Biochemist: The target is translation elongation factor 2 (EF-2/EF-G) from Actinomycetes: MREAAAAAGVNLLEPIDDVTVQVPDDLVGSVMSDLAARRGRVLGTDKADEGRTVVRAEIPEVELTRYAIDLRSLSHGAGTFTRQFARYEPMPESAAARVRRSA

The starting nanobody, numbered sequentially, is: QVQLQESGGGLEQPGGSLRLSCATSGVNIDIIFVGWYRQAPGKQRELVATFFPEGPPYYADFVEGRFTISRDNAKNTVYLQMNGLRPEDTAVYYCHANVYDLGERKSKEYWGQGTQVTVSS

Structural biologist: Every structure and outcome here is a computed prediction, unconfirmed by experiment.

Biochemist: Round one makes Y100F, G103S and E104T in CDR3. Y100 lies against target R39, G40 and R41, hydrogen-bonding to R39's backbone; G103 grazes target P92, and E104 rests on it. How does that look for predicted binding?

Structural biologist: Promising: predicted binding improves greatly, making this the baseline. F100 still covers target G40 and R41, while S103 and T104 make only light contact. Binder R105 gains hydrogen bonds to the target backbone at R39 and E58, so removing the tyrosine hydroxyl may free R39 for another partner.

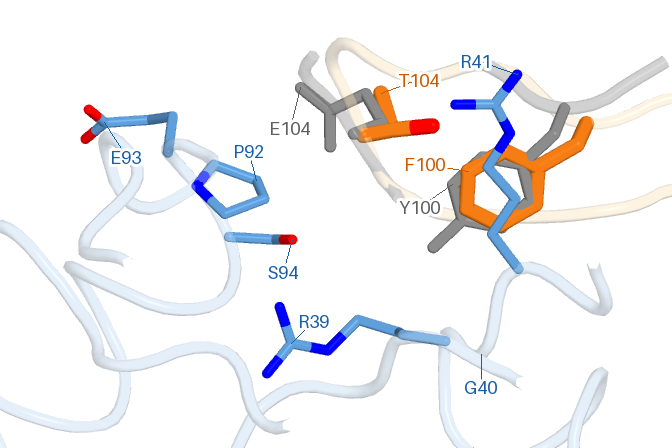
Y100F and E104T near target R39, G40, R41 and P92, with old side chains gray, new ones orange and target residues blue. Throughout, dashed lines are the polar contacts of just the one model drawn; the text goes by what most predictions agree on, which may be fewer bonds.

Biochemist: Next come E54D, Y59D and R105I. In CDR2, E54 bonds to target L43's backbone and salt-bridges target R56, while Y59 brushes target K47. R105 also salt-bridges target E89. Is the predicted binding better or worse?

Structural biologist: Much worse, with no reliable binding mode predicted. Isoleucine cannot supply arginine's charge or side-chain hydrogen bonds, a plausible cause among the three.

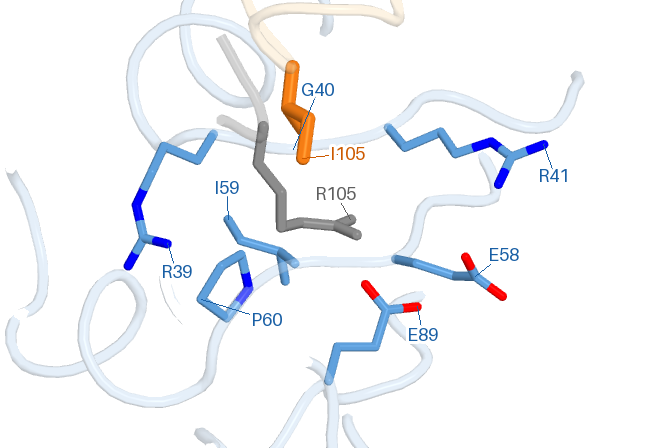
R105I near target R39, E58, P60 and E89.

Biochemist: Are Y59G, L102V and S107K expected to favour binding? Y59 skims target K47, L102 leans on target R41, and S107 on target A36.

Structural biologist: They strongly disfavour it in the prediction, which finds no convincing complex. Lysine may be too long and too positive for this arginine-rich part of the target.

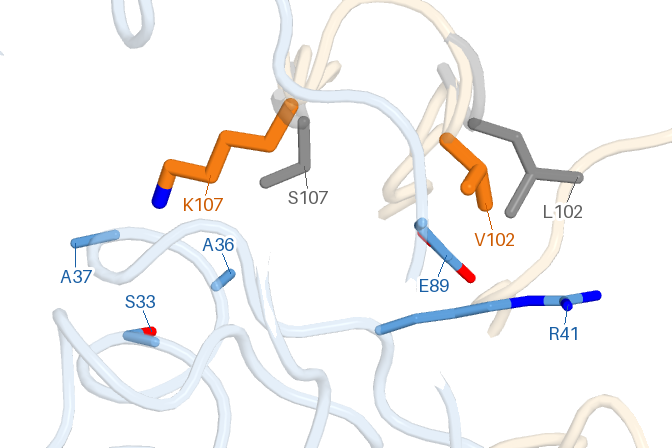
S107K and L102V overlaid on the earlier pose, near target A36 and R41.

Biochemist: How about I32Q in CDR1, T50S in CDR2 and K106E in CDR3? None of the old residues touches the target consistently.

Structural biologist: Modelled binding improves greatly, and this becomes the baseline. Q32 packs against target V42 and hydrogen-bonds to its backbone, which isoleucine's side chain cannot do. S50 grazes target M32, and E106 grazes target R39, where an acid probably suits better than lysine. Binder F33 and L47 also gain packing on the target helix.

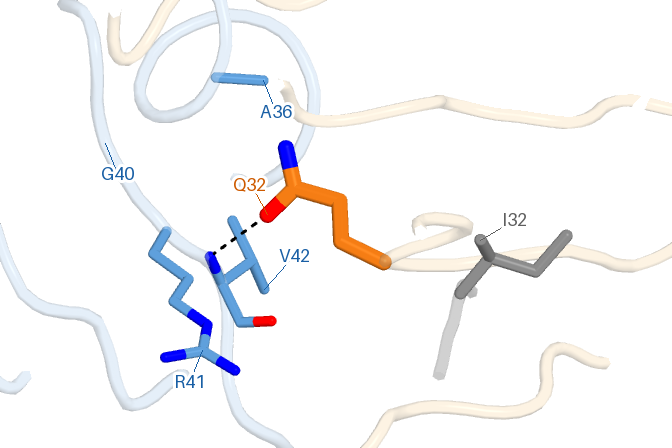
I32Q near target G40, R41 and V42.

Biochemist: I'm weighing Q32R, R105A and S107V. Q32 and S107 bond to the target backbone at V42 and A36, and R105 holds target R39, E58 and E89. Better or worse than the baseline?

Structural biologist: Predicted binding drops sharply, and the nanobody docks differently. R32 bonds to target A37's backbone but sits near the like-charged target R98; A105 touches R98, and V107 touches A37. Losing several polar anchors together probably undoes the original pose.

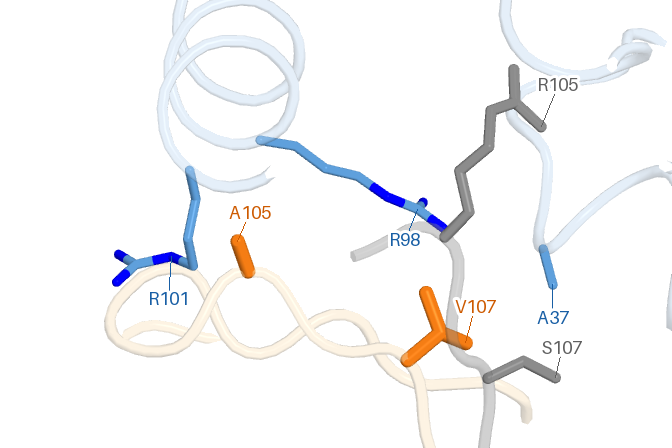
R105A and S107V near target A37 and R98, with the old binder overlaid on the new pose.

Biochemist: Comment on P53Y, Y58H, L102G and T104Y. P53 contacts target L43, and Y58 lies on target V28, K47 and T53 while bonding to D25's backbone. L102 meets target R41; T104 skims target R39 and P92.

Structural biologist: They heavily disfavour predicted binding, leaving no dependable pose. Histidine may lack tyrosine's reach, and glycine gives up leucine's packing.

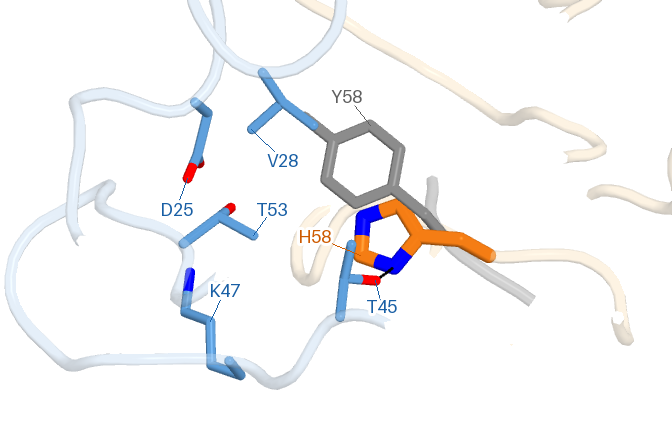
Y58H near target D25, V28, K47 and T53.

Biochemist: How do F52Y, E54D, N98D and E106D look? F52 covers target M32, V42, G44 and T45, and E54 holds target L43 and R56. N98 and E106 brush target A36 and R39, respectively.

Structural biologist: Very poor; computed binding collapses without a settled pose. The changes are conservative, but an added hydroxyl at 52 might fit badly against that largely nonpolar patch.

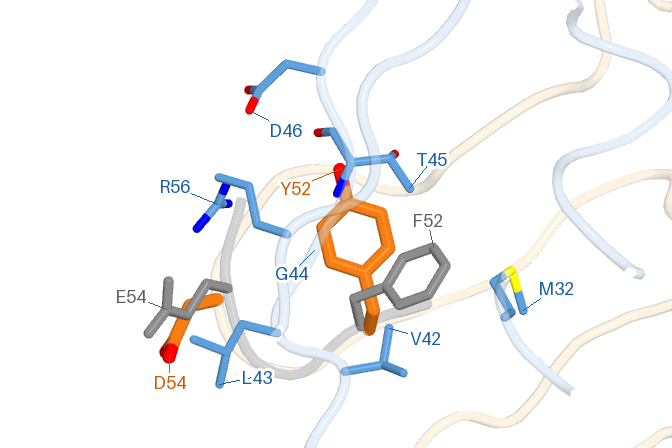
F52Y and E54D overlaid on the earlier pose, near target M32, V42, L43 and R56.

Biochemist: With Y58S, Y59W, S103G and S107L, is predicted binding better or worse? Y58 spans target D25, V28, K47 and T53, and Y59's backbone bonds to target K47. S103 grazes target P92, and S107 bonds to target A36.

Structural biologist: Far worse, by prediction, with no trustworthy complex. Serine removes the ring at 58 and leucine the hydroxyl at 107; either could matter.

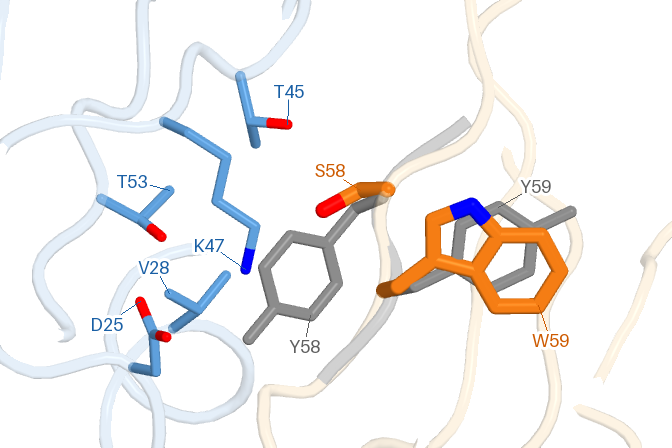
Y58S and Y59W overlaid on the earlier pose, near target V28 and K47.

Biochemist: Do S50T, E54D, F100Y and S103G help or hinder? S50 and S103 lightly touch target M32 and P92, E54 holds target L43 and R56, and F100 covers target G40 and R41.

Structural biologist: They hinder modelled binding badly. D54 keeps the glutamate's contacts, and Y100 regains its bond to target R39. However, T50 leaves target M32, Q32 loses target V42, and F33 loses target A36. That loosening of CDR1 may outweigh the recovered bond.

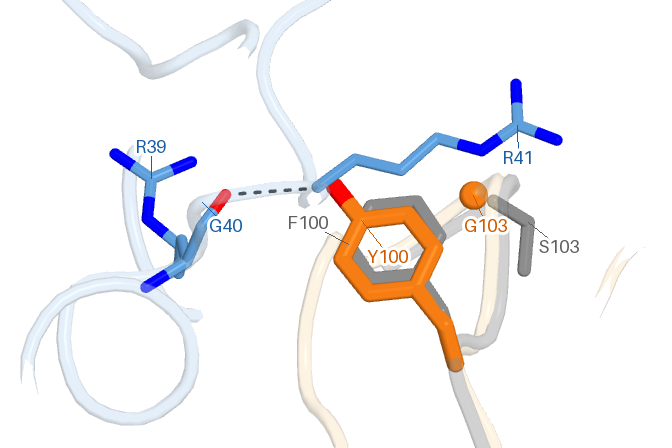
F100Y and S103G near target R39, G40 and R41.

Biochemist: How do Q32N, S107G and E109D look? Q32 and S107 bond to the target backbone at V42 and A36, and CDR3's E109 just reaches target S33.

Structural biologist: Poor: predicted binding deteriorates severely, and no pose is credible. All three side chains shorten, but nothing shows which matters.

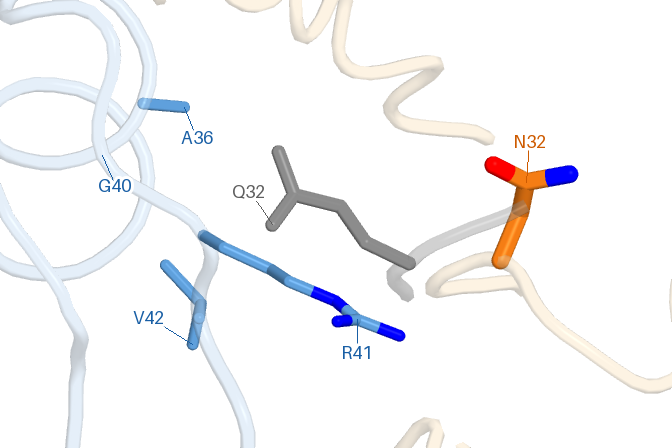
Q32N overlaid on the earlier pose, near target G40 and V42.

Biochemist: Suppose I order Q32N and E109D with E54R, replacing the glutamate paired with target R56. Better or worse?

Structural biologist: Much worse in the model, which cannot place the binder reliably. The contacts don't reveal the cause, though the two mutations shared with the previous round are suspects.

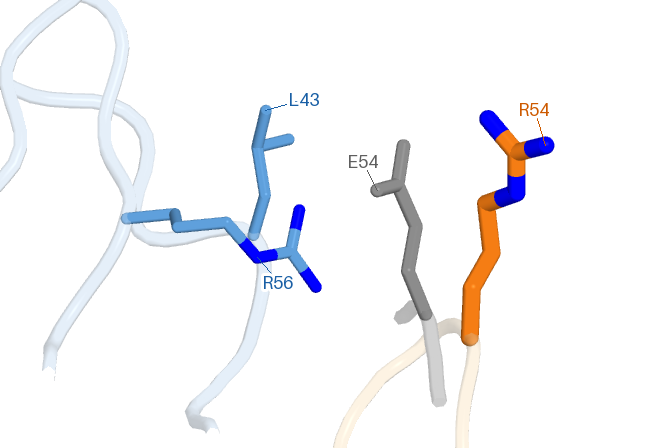
E54R overlaid on the earlier pose, near target L43 and R56.

Biochemist: What about Y58F, L102F and R105L? Y58 bonds to target D25's backbone, L102 rests on target R41, and R105 packs against target I16, R39 and P60 while pairing with E89.

Structural biologist: They strongly disfavour predicted binding; no clear pose emerges. Nonpolar replacements at 58 and 105 remove side-chain hydrogen bonding, which packing presumably cannot make up.

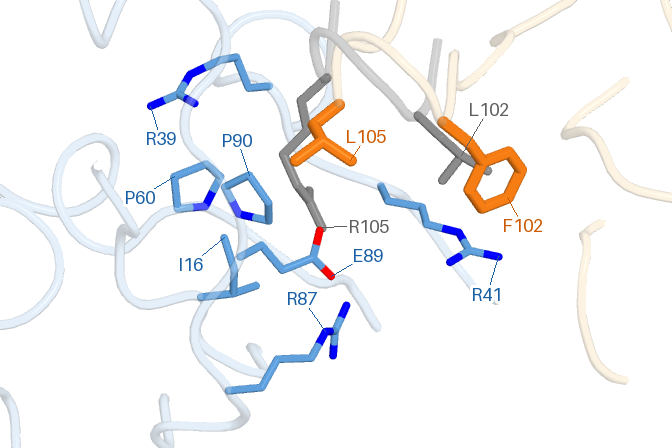
R105L and L102F near target I16, R39, R41 and E89.

Biochemist: How do I29S, Q32N, E54R and S107G look? CDR1's I29 has no stable target contact. Q32 bonds to target V42, E54 to target L43 and R56, and S107 to target A36.

Structural biologist: Promising: predicted binding improves, giving a new baseline. N32 bonds to the target backbone at both G40 and V42, G107 bonds backbone to backbone with target A36, and E109 gains a hydrogen bond to target S33. R54 only grazes target L43, so its former salt bridge seems dispensable. Rounds ten and eleven both carried E109D, which may explain their losses, although S29 is also new, despite making no steady contact.

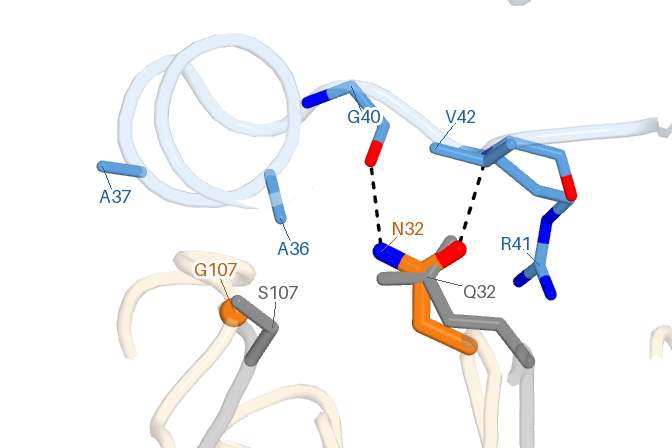
Q32N and S107G near target A36, G40 and V42.

Biochemist: I'm considering G55S, Y58D, R105W and E106L. G55 brushes target L43, and Y58 now lies on target V28 and T45. R105 and E106 both contact target R39, with R105 also on P92. Better or worse?

Structural biologist: Worse; computed binding drops. S55 bonds to target L43's backbone, D58 bonds to target T45 and salt-bridges K47, W105 spreads over target I16, P60 and their neighbours, and L106 stays on target R39. But position 58 leaves target V28, F33 leaves target A36, and F100 leaves target G40. The added contacts apparently don't repay those losses.

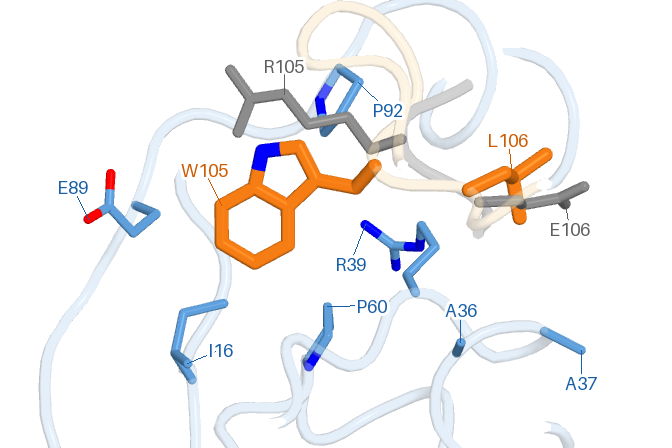
R105W and E106L near target I16, R39, P60 and P92.

Biochemist: Do N28I, G55A, F100W and G107S favour modelled binding? CDR1's N28 makes no lasting contact, G55 skims target L43, F100 covers target G40 and R41, and G107 bonds to target A36.

Structural biologist: Predicted binding is about the same, so the baseline stays. I28 remains uninvolved, A55 makes only light contacts, W100 still packs on target R41, and S107 bonds to target A36's backbone. An aromatic at 100 and a small residue at 107 probably preserve what matters.

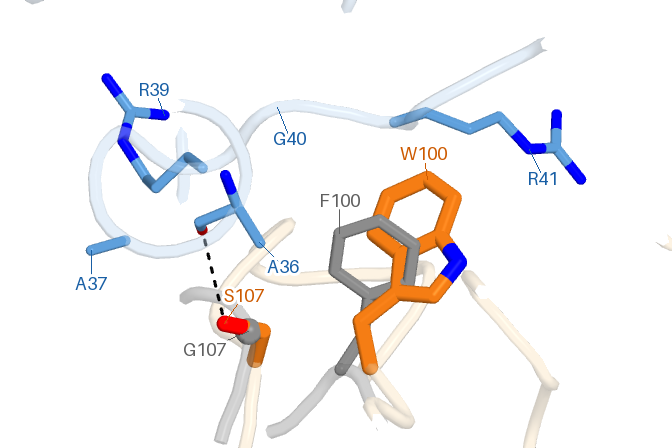
F100W and G107S near target A36, G40 and R41.

Biochemist: How do F33V, F100D and G107Q look? F33 sits against target M32, A36 and V42, F100 against target G40 and R41, and G107 bonds to target A36.

Structural biologist: Poor; modelled binding falls steeply. V33 merely brushes target V42. D100 salt-bridges target R41 and Q107 bonds to target G40, but N32 loses its own bond to G40. The new polar links seem a weak substitute for two aromatic rings.

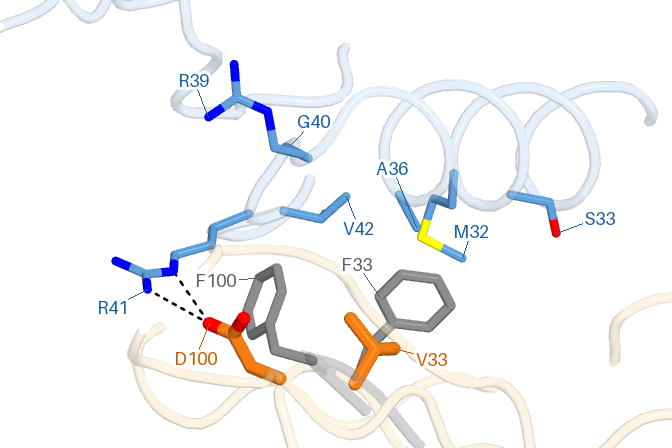
F33V and F100D near target M32, A36, R41 and V42.

Biochemist: Would N32R, S50N, F52M and G107V be better or worse? N32 bonds to target G40 and V42, and G107 to target A36. S50 grazes target M32, while F52 covers M32 and the target strand from V42 to T45.

Structural biologist: Far worse, with no secure pose predicted. Arginine at 32 and valine at 107 may crowd close backbone contacts, and methionine lacks phenylalanine's flat face.

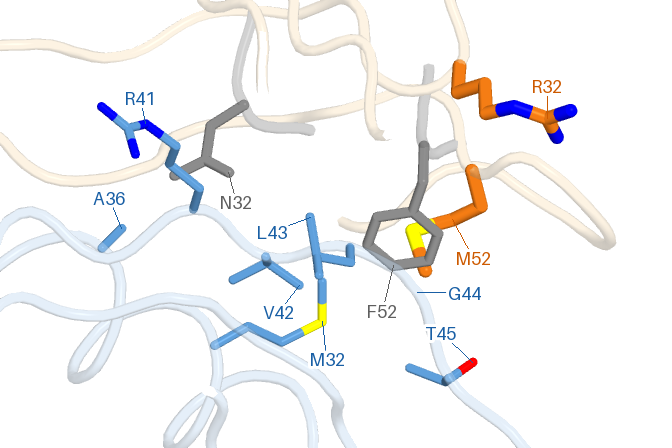
F52M and N32R overlaid near target M32, R41, V42 and G44.

Biochemist: Comment on N32L, F100Q and E109Y. N32 bonds to target G40 and V42, F100 packs on target G40 and R41, and E109 bonds to target S33.

Structural biologist: They greatly disfavour predicted binding, and the pose shifts. Y109 packs and hydrogen-bonds at target S33 and A37, but L32 and Q100 lose steady contact, and F33 and G107 let go of target A36. Probably 32 needs its amide here, and 100 its ring.

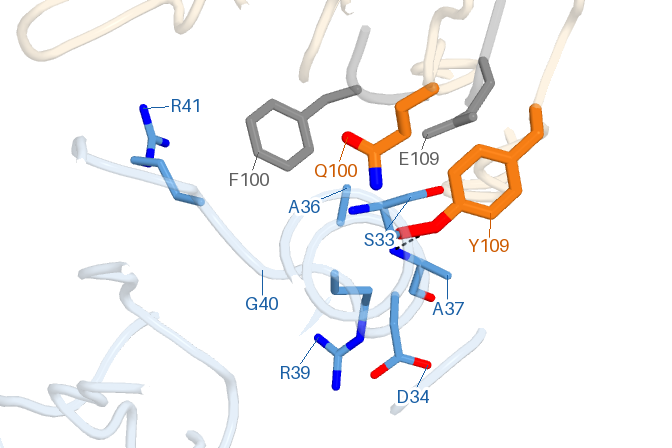
E109Y and F100Q near target S33, A37, G40 and R41.

Biochemist: How do F33Y, S50P and F52S look? Both phenylalanines pack on target M32 and V42, F33 also meets target A36, and S50 skims M32.

Structural biologist: Poor: predicted binding deteriorates greatly as the pose shifts. Y33 moves onto target M32 and S33, P50 still skims M32, and S52 retains only target G44. Breaking up this hydrophobic cluster is the likely cost.

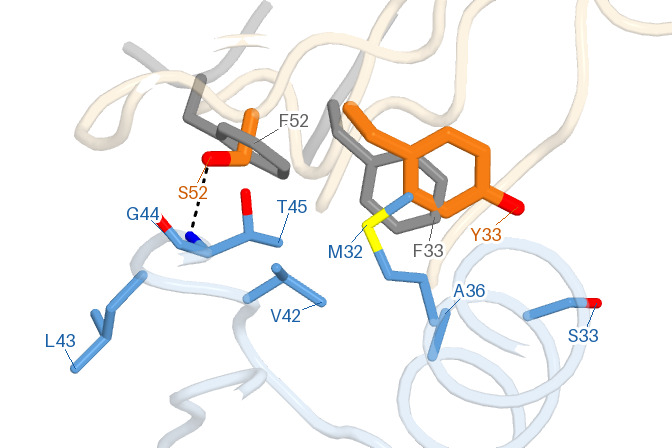
F52S and F33Y near target M32, A36, V42 and G44.

Biochemist: Which design comes out best, and what does this target want?

Structural biologist: Round thirteen's, with a confidently modelled interface and far better predicted binding than the start: QVQLQESGGGLEQPGGSLRLSCATSGVNSDINFVGWYRQAPGKQRELVASFFPRGPPYYADFVEGRFTISRDNAKNTVYLQMNGLRPEDTAVYYCHANVFDLSTREGKEYWGQGTQVTVSS

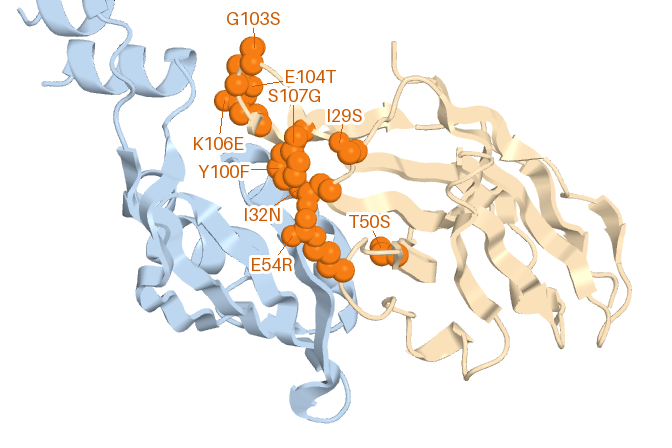
The final complex, with the target pale blue, the binder pale orange and side chains changed from the start as orange spheres.

Structural biologist: Mutations always came in groups, so individual preferences are inferences. The predictions favour phenylalanines at binder 33 and 52 over target M32 and V42, with Y58 and framework L47 on target V28. They favour phenylalanine or tryptophan at 100 against target R41, and R105 with E106 beside target R39.

The target's exposed backbone appears to want an amide at binder 32, with asparagine reaching G40 and V42, and glycine or serine at 107 beside A36. Glutamate at 109 reaches target S33.

The predictions argue against shrinking the aromatic anchors, replacing R105, shortening E109, or putting bulky residues at 107. New salt bridges did not rescue designs that gave up aromatic packing.